# Designing a minibinder against RsfS

The target is RsfS, a ribosomal silencing factor from an unclassified member of the Bacillota. The site considered here spans a patch of beta strands and the loops and helices beside it.

Target sequence: MVRLVIHLLVNLEKLQAELPSTHHAKLAAAAALEKKADDVVLIDMSSVSIMADYFLVCSVHTEGHARGVREAIEESMETSELKLRRREGSDSSGWVLLDWGDIVVHIFRGSEREYYDLEGLWGDAPAVKVEDTRSGDAV

Starting 68-residue minibinder: METEEEREKRERKEPAERVFEVLYERRREAGLSEASNRFLRRFVKHMKRVPDAPDDEGFDELERRLDR

Computed backbone of the complex, before any changes:
Amino acid sequence: MVRLVIHLLVNLEKLQAELPSTHHAKLAAAAALEKKADDVVLIDMSSVSIMADYFLVCSVHTEGHARGVREAIEESMETSELKLRRREGSDSSGWVLLDWGDIVVHIFRGSEREYYDLEGLWGDAPAVKVEDTRSGDAV
Amino acid sequence: METEEEREKRERKEPAERVFEVLYERRREAGLSEASNRFLRRFVKHMKRVPDAPDDEGFDELERRLDR
Repeated sequence: MVRLVIHLLVNLEKLQAELPSTHHAKLAAAAALEKKADDVVLIDMSSVSIMADYFLVCSVHTEGHARGVREAIEESMETSELKLRRREGSDSSGWVLLDWGDIVVHIFRGSEREYYDLEGLWGDAPAVKVEDTRSGDAV
Repeated sequence: METEEEREKRERKEPAERVFEVLYERRREAGLSEASNRFLRRFVKHMKRVPDAPDDEGFDELERRLDR
């Protein structure tokens, strides 16, 4: 687990170092993947809005899964000394929002992701599905 | 008397309204601009299109806040 997280972080950091928010977005995505969140998508909002640099969108299946993903993301961001500004929704809700300023995380459960369709709303923003390197790692 | 369907609609609307407040405060923190105003207007119009909110005073009020 630690090696896979480090591998993901090293690859992303080698590509870019121009924004601290890019580094923190990658850490949040890695934390979500570590806890097996599904369909982890990172939306680059910086080219389309000054309100945020990144939105992270991911899916969970149960309340316990939501709690695990949320806690992992919060711990990773706290380790990087980011302070959570706002939280909306509980782990029992279908949509949890975590706001770190330039990074906003959206955790959806069940069909709520498709119902609200934030990805369609910002479909003209660059977006990347973040894959667990282990799923594509034959080495 | 609130039906199951009406309760479900209300429960799905509340998270979207709360998320709007987060994004609205970020707009104020980043400075008021026409681009950020359009961004939020897209959000509100998109949320009004969820299947069960064709006449939603809550989202109409949010739009009015952006137009002032």

All structures and binding effects described here come from computation, not experiment. Each mutant carries replacements in the binder and is compared with the working design, the best one so far. At first this is the starting sequence, which has no reliable modelled placement on RsfS.

## Arg26Trp and Met47Ile

What do tryptophan at 26 in the first helix and isoleucine at 47 in the second do? They are predicted to be harmful. Neither mutant nor parent docks convincingly, so no contacts can explain the difference, and both replacements are dropped.

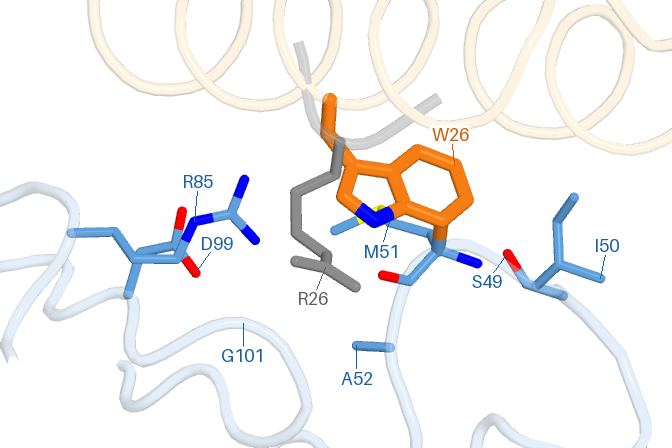
Arg26Trp near target Met51, Arg85 and Asp99, with the old side chain gray, the new one orange and target residues blue. Only one of the repeated predictions is pictured each time, with dashes for its possible hydrogen bonds; the discussion ignores those that don't recur across predictions.

## Glu25Asp

Does shortening this first-helix acid matter? Predicted affinity stays about the same. Asp25 keeps the negative charge and only grazes the target's Arg86. The starting sequence remains the working design.

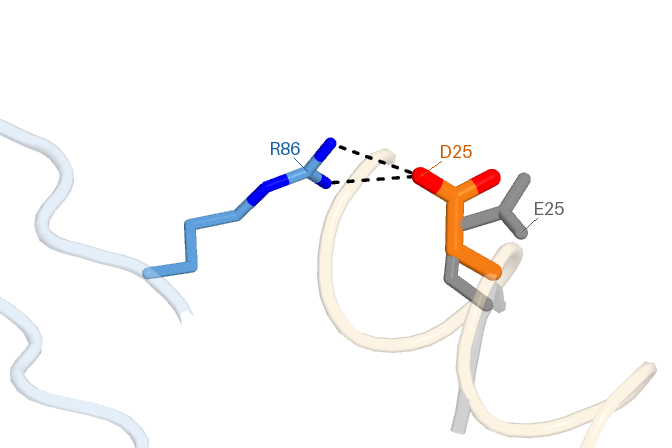
Glu25Asp beside target Arg86.

## Val22Lys and His46Ile

How does the binder take a positive charge at 22 and a hydrophobic side chain at 46, one in each helix? The mutant ranks worse and is discarded. Its placement is still uncertain, leaving the cause unknown.

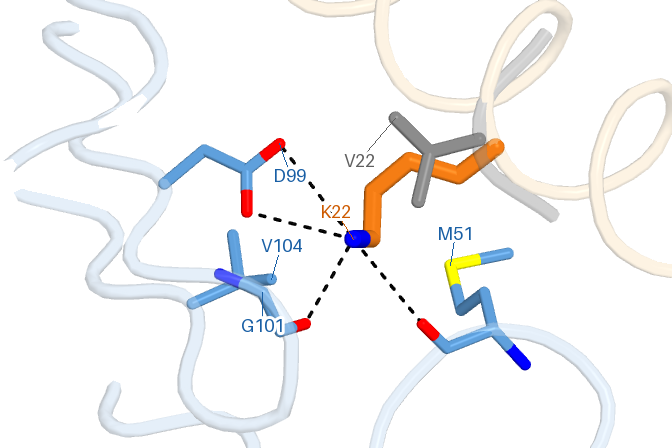
Val22Lys near target Met51, Asp99 and Val104, with the old binder laid onto the new pose.

## Glu25Asp, Arg26Lys and Arg27Tyr

What happens when three consecutive first-helix residues change? Predicted affinity increases, and the binder now has a defined pose. Lys26 forms a salt bridge with the target's Asp99, hydrogen-bonds to the backbone of Met51 and Gly101, and lies against Met51 and Val104. Tyr27 also rests on target Met51, while Asp25 just reaches Arg86.

Lysine seems well suited here, with a charged tip for the acid and backbone oxygens and a hydrocarbon stem for the nonpolar neighbors. Glu25Asp did little alone, which points toward the other two replacements without separating them. All three enter the working design.

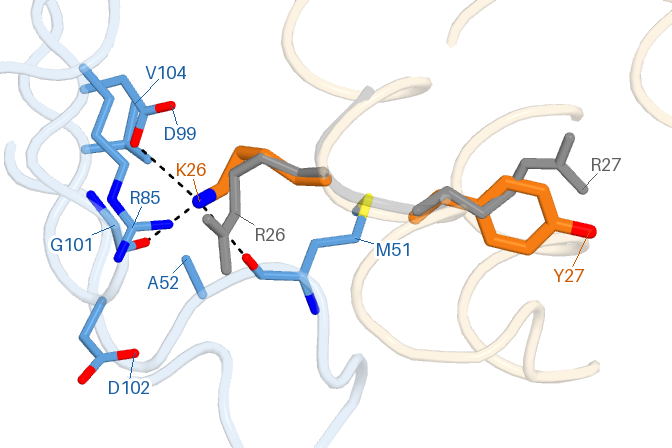
Arg26Lys and Arg27Tyr with target Met51, Asp99, Gly101 and Val104.

## Val19Leu, Lys26Glu and Glu29Asp

What comes of a larger residue at 19, a reversed charge at 26 and a shorter acid at 29? Together they are predicted to diminish binding. The pose shifts, and Leu19 extends beyond the target's Trp95 and Leu97 to Met51, His106 and Leu118. However, Glu26 leaves target Asp99 for Ser49 and Ile50, and Asp29 lacks the salt bridge that Glu29 made with target Arg85.

Losing two charge pairs probably outweighs the extra packing. The working design is unchanged.

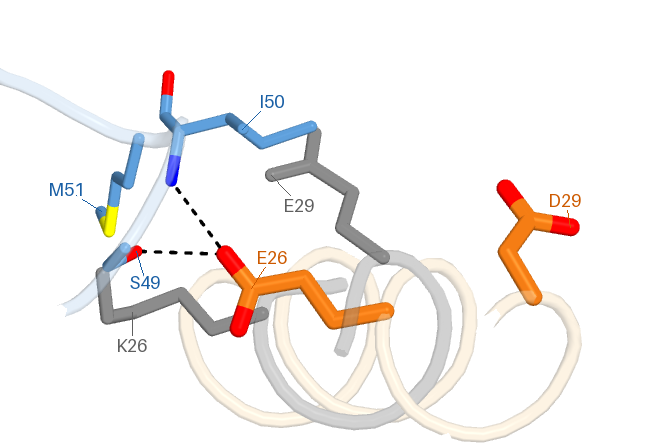
Lys26Glu and Glu29Asp near target Ser49, Ile50 and Met51, with the old binder laid onto the new pose.

## Pro15Met

What does methionine do in place of this first-helix proline? It is predicted to be helpful. Pro15 only brushed the target's Trp95 and Tyr116, whereas Met15 settles against Glu88, Gly89 and Trp95. The long, flexible side chain plausibly covers surface that proline cannot reach, and it may also suit the helix better. The replacement is kept.

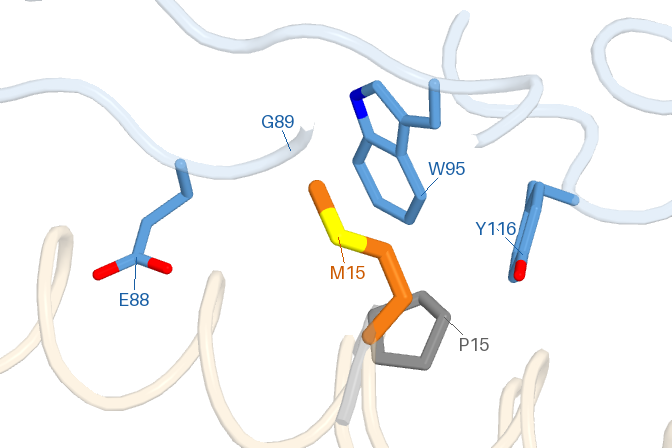
Pro15Met among target Glu88, Gly89, Trp95 and Tyr116.

## Lys26Arg, Glu29Asp and Phe39Leu

Are three conservative replacements, spread over both helices, tolerated? Predicted affinity decreases, so none is adopted. Arg26 keeps the salt bridge to target Asp99 and adds one to Asp102, but no longer packs against Val104. Asp29 loses the bridge Glu29 was making, in this model to target Arg86, although binder Asp25 picks that partner up. Leu39 retains Phe39's contacts with target Met51 and Trp122.

With gains and losses mixed, the contacts single out no cause.

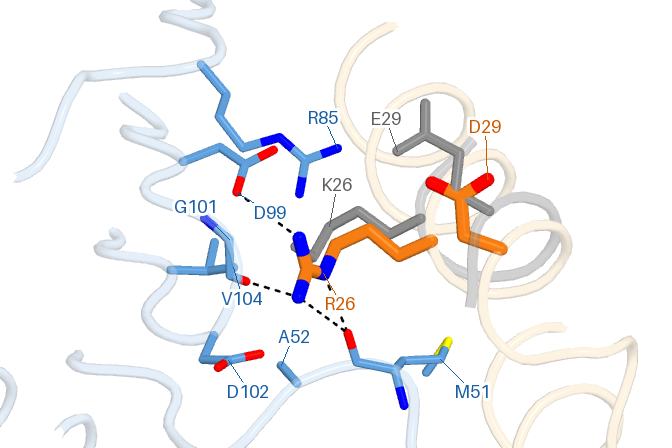
Lys26Arg and Glu29Asp with target Met51, Arg85, Asp99 and Asp102.

## Arg12Phe, Gly31Met and His46Tyr

What if aromatic rings go in at 12 and 46, and methionine in the loop at 31? This mutant ranks far worse, has no dependable pose and is set aside. Arg12 had paired with the target's Glu112 and lain along Tyr115 and Tyr116, and phenylalanine cannot form that salt bridge. His46 had hydrogen-bonded to the backbone of target Tyr116, where the larger tyrosine may not fit. Gly31 scarcely met target Ile50, but its flexibility could matter to the loop. Any of the three may be responsible.

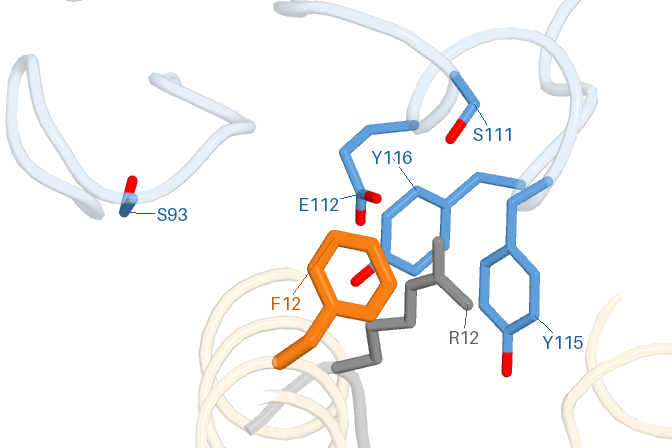
Arg12Phe near target Glu112, Tyr115 and Tyr116, with the mutant laid onto the earlier design's pose.

## Leu23Asn and Phe43Ala

How does the design respond to a polar residue at 23 and a very small one at 43? Predicted affinity decreases sharply, and the pose becomes unreliable. Leu23 had lightly contacted the target's Met51 and Phe55, while Phe43, on the second helix, had covered Trp95, Leu118 and Leu121. Both replacements remove nonpolar surface facing a hydrophobic patch, a likely reason for the drop. Neither is kept.

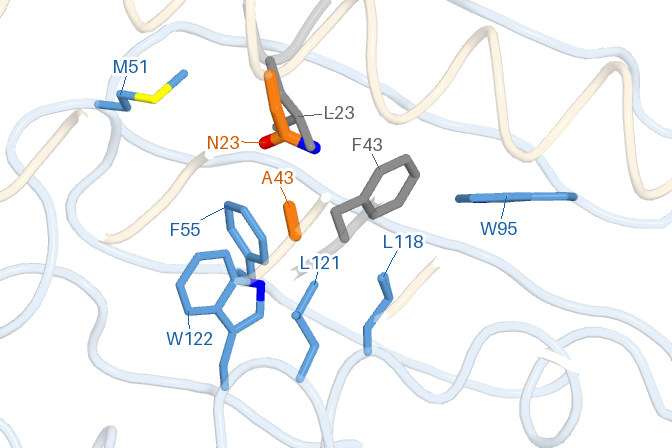
Phe43Ala and Leu23Asn with target Met51, Phe55, Trp95, Leu118 and Leu121.

## Ser33Glu and Pro51Leu

What follows from glutamate in the loop and leucine in the second helix? The pair is predicted to boost binding greatly. Glu33 rests on the target's Ile50, as serine did, and adds a hydrogen bond to its backbone. Leu51 takes over proline's contact with target Tyr115. Elsewhere, binder Asp25 gains a salt bridge to target Arg86, while binder Ser36 loses its bond to the Ile50 backbone.

These modest changes do not fully explain so large a gain. Removing proline may steady the helix, but neither replacement is tested alone. Both join the working design.

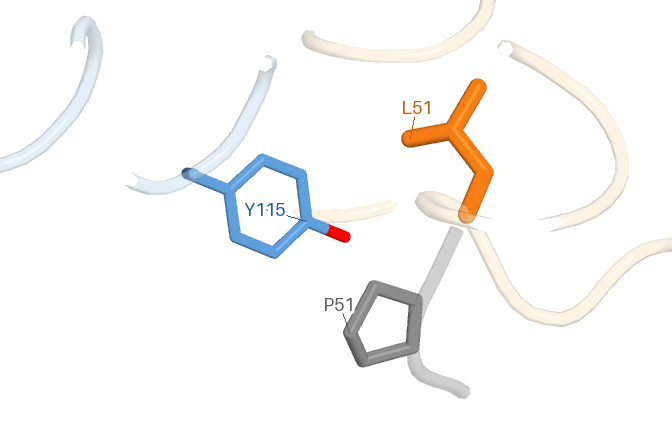
Pro51Leu beside target Tyr115, with the old binder laid onto the new pose.

## Val22Met, Glu33Lys and Phe43Arg

What is the effect of methionine at 22 with positive charges at 33 and 43? The combination is predicted to be very harmful and is rejected. Met22 keeps valine's contacts with target Arg86 and Leu97 but not Glu88, and Lys33 lets go of target Ile50. Arg43 gains a salt bridge with target Asp124 and bonds to the Leu121 backbone, yet binder Arg42 and His46 lose their hydrogen bonds to the target's backbone. A new salt bridge seems poor compensation for disturbing the contacts around it.

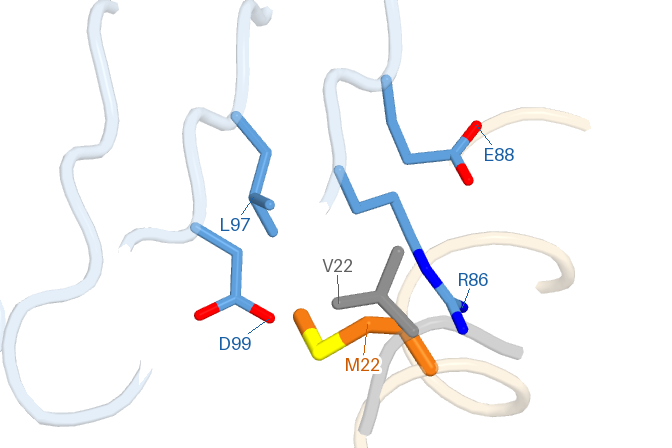
Val22Met with target Arg86, Glu88, Leu97 and Asp99.

## Leu23Val and Phe39Leu

What happens when two hydrophobic side chains shrink? The mutant ranks worse, and the working design stands. Val23 packs against target Met51 but loses leucine's slight contact with Phe55. Leu39 still meets target Met51 and Trp122 but no longer reaches Met45. Smaller residues may underfill this patch. Phe39Leu has now appeared in two poorer mutants, though never by itself.

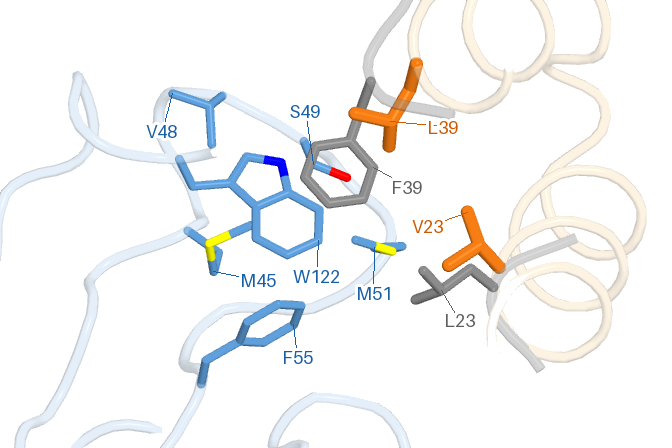
Phe39Leu and Leu23Val with target Met45, Met51, Phe55 and Trp122.

## Leu23Phe and Leu32Lys

How do a ring at 23 and a lysine in the loop fare? They are predicted to boost binding, and both are carried forward. Phe23 sits against the target's Phe55 and Val104, where leucine only skimmed Met51 and Phe55. Position 32 has no lasting target contact before or after, and binder Tyr27 loses its contact with target Met51.

Better filling at 23 is the likelier explanation and agrees with the asparagine and valine mutants, though an indirect effect of Lys32 remains possible.

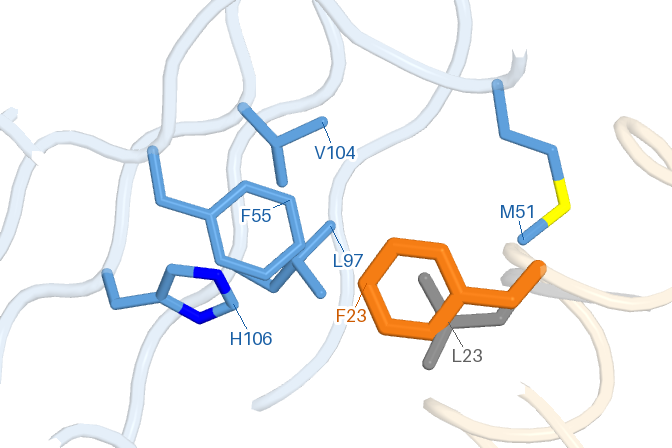
Leu23Phe among target Met51, Phe55, Leu97 and Val104.

## Ala35Glu

Does a longer, acidic residue early in the second helix make a difference? It is predicted to be harmless but no real help, and is not adopted. Glu35 leans on target Val48, which alanine hardly reached, but its charge finds no partner.

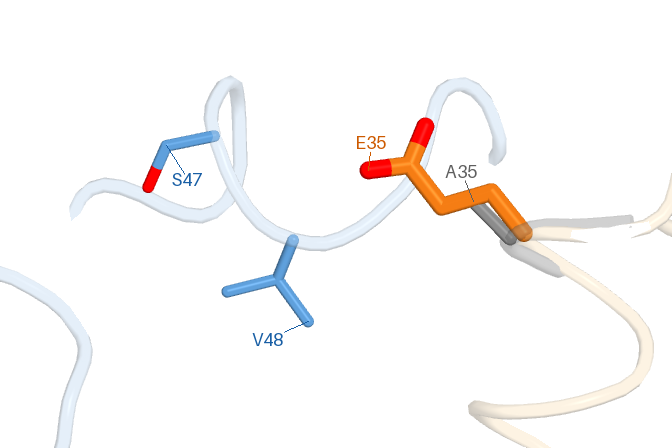
Ala35Glu beside target Ser47 and Val48.

## Arg12His, Arg18Lys and Phe43Val

What do three smaller side chains at the interface do? The mutant ranks about level, so the working design stays. His12 trades arginine's salt bridge with target Glu112 for hydrogen bonds to Glu112 and Tyr115, and still lies along Tyr115 and Tyr116. Lys18 touches target Glu88 without arginine's salt bridge. Val43 gives up target Trp95 and only brushes Leu121 and Trp122.

Apparently neither those salt bridges nor the ring at 43 is indispensable, which also cautions against blaming the earlier Phe43Ala result on loss of the ring alone.

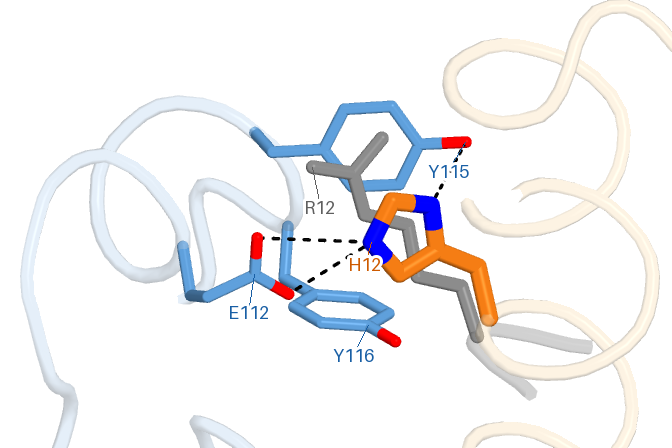
Arg12His with target Glu112, Tyr115 and Tyr116.

## Glu17Gln and Ala35Glu

What does neutralizing a first-helix acid add to Ala35Glu? Predicted affinity is essentially unchanged, and neither replacement is retained. Position 17 makes no stable target contact in either form, and Glu35 this time only grazes target Val48. Both appear peripheral.

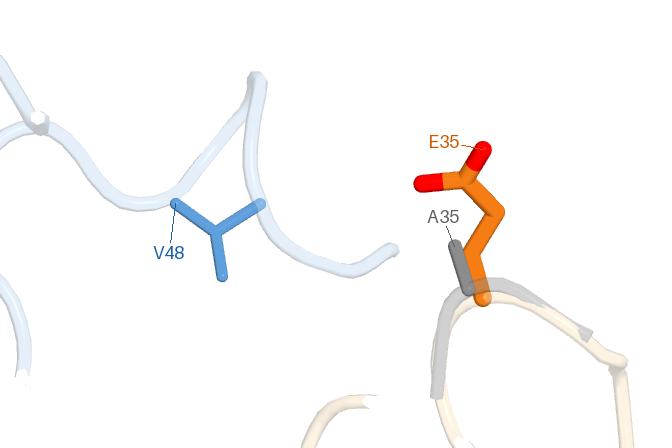
Ala35Glu next to target Val48.

## The resulting design

The best design is the one reached with Leu23Phe and Leu32Lys, which also carries Pro15Met, Glu25Asp, Arg26Lys, Arg27Tyr, Ser33Glu and Pro51Leu. It ranks far better than the start, and its interface is predicted with confidence.

Final sequence: METEEEREKRERKEMAERVFEVFYDKYREAGKEEASNRFLRRFVKHMKRVLDAPDDEGFDELERRLDR

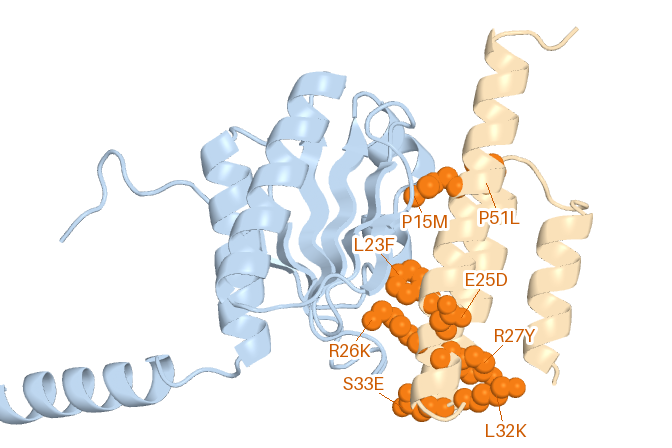
The final complex, with the target pale blue, the binder pale orange and side chains that differ from the start as orange spheres.

## What RsfS asks of a binder

The predictions favor a hydrophobic center. Binder Met15 and Val19 cover target Trp95, joined by Phe43 and Met47, while Val22 rests on Leu97. Large rings at binder positions 23 and 39 fill the region around target Phe55, with Phe39 extending to Met45, Met51 and Trp122.

Around this center, the favored design matches charges: binder Lys26 with target Asp99, Asp25 with Arg86, Glu29 with Arg85, and Arg42 with Asp124. Binder His46 bonds to the target backbone at Tyr116 and Asp117, and Glu33 and Leu51 rest on target Ile50 and Tyr115. Binder position 12 appears to suit a hydrogen-bond donor facing target Glu112, either arginine or histidine. Positions 17 and 35 seem to offer little.

The predictions disfavor proline at 15 and possibly 51, smaller or polar residues at 23, leucine at 39, a shortened acid at 29, charge reversal at 26 or 33, and alanine or arginine at 43. Apart from Pro15Met, these lessons come from combined replacements, so each remains tentative.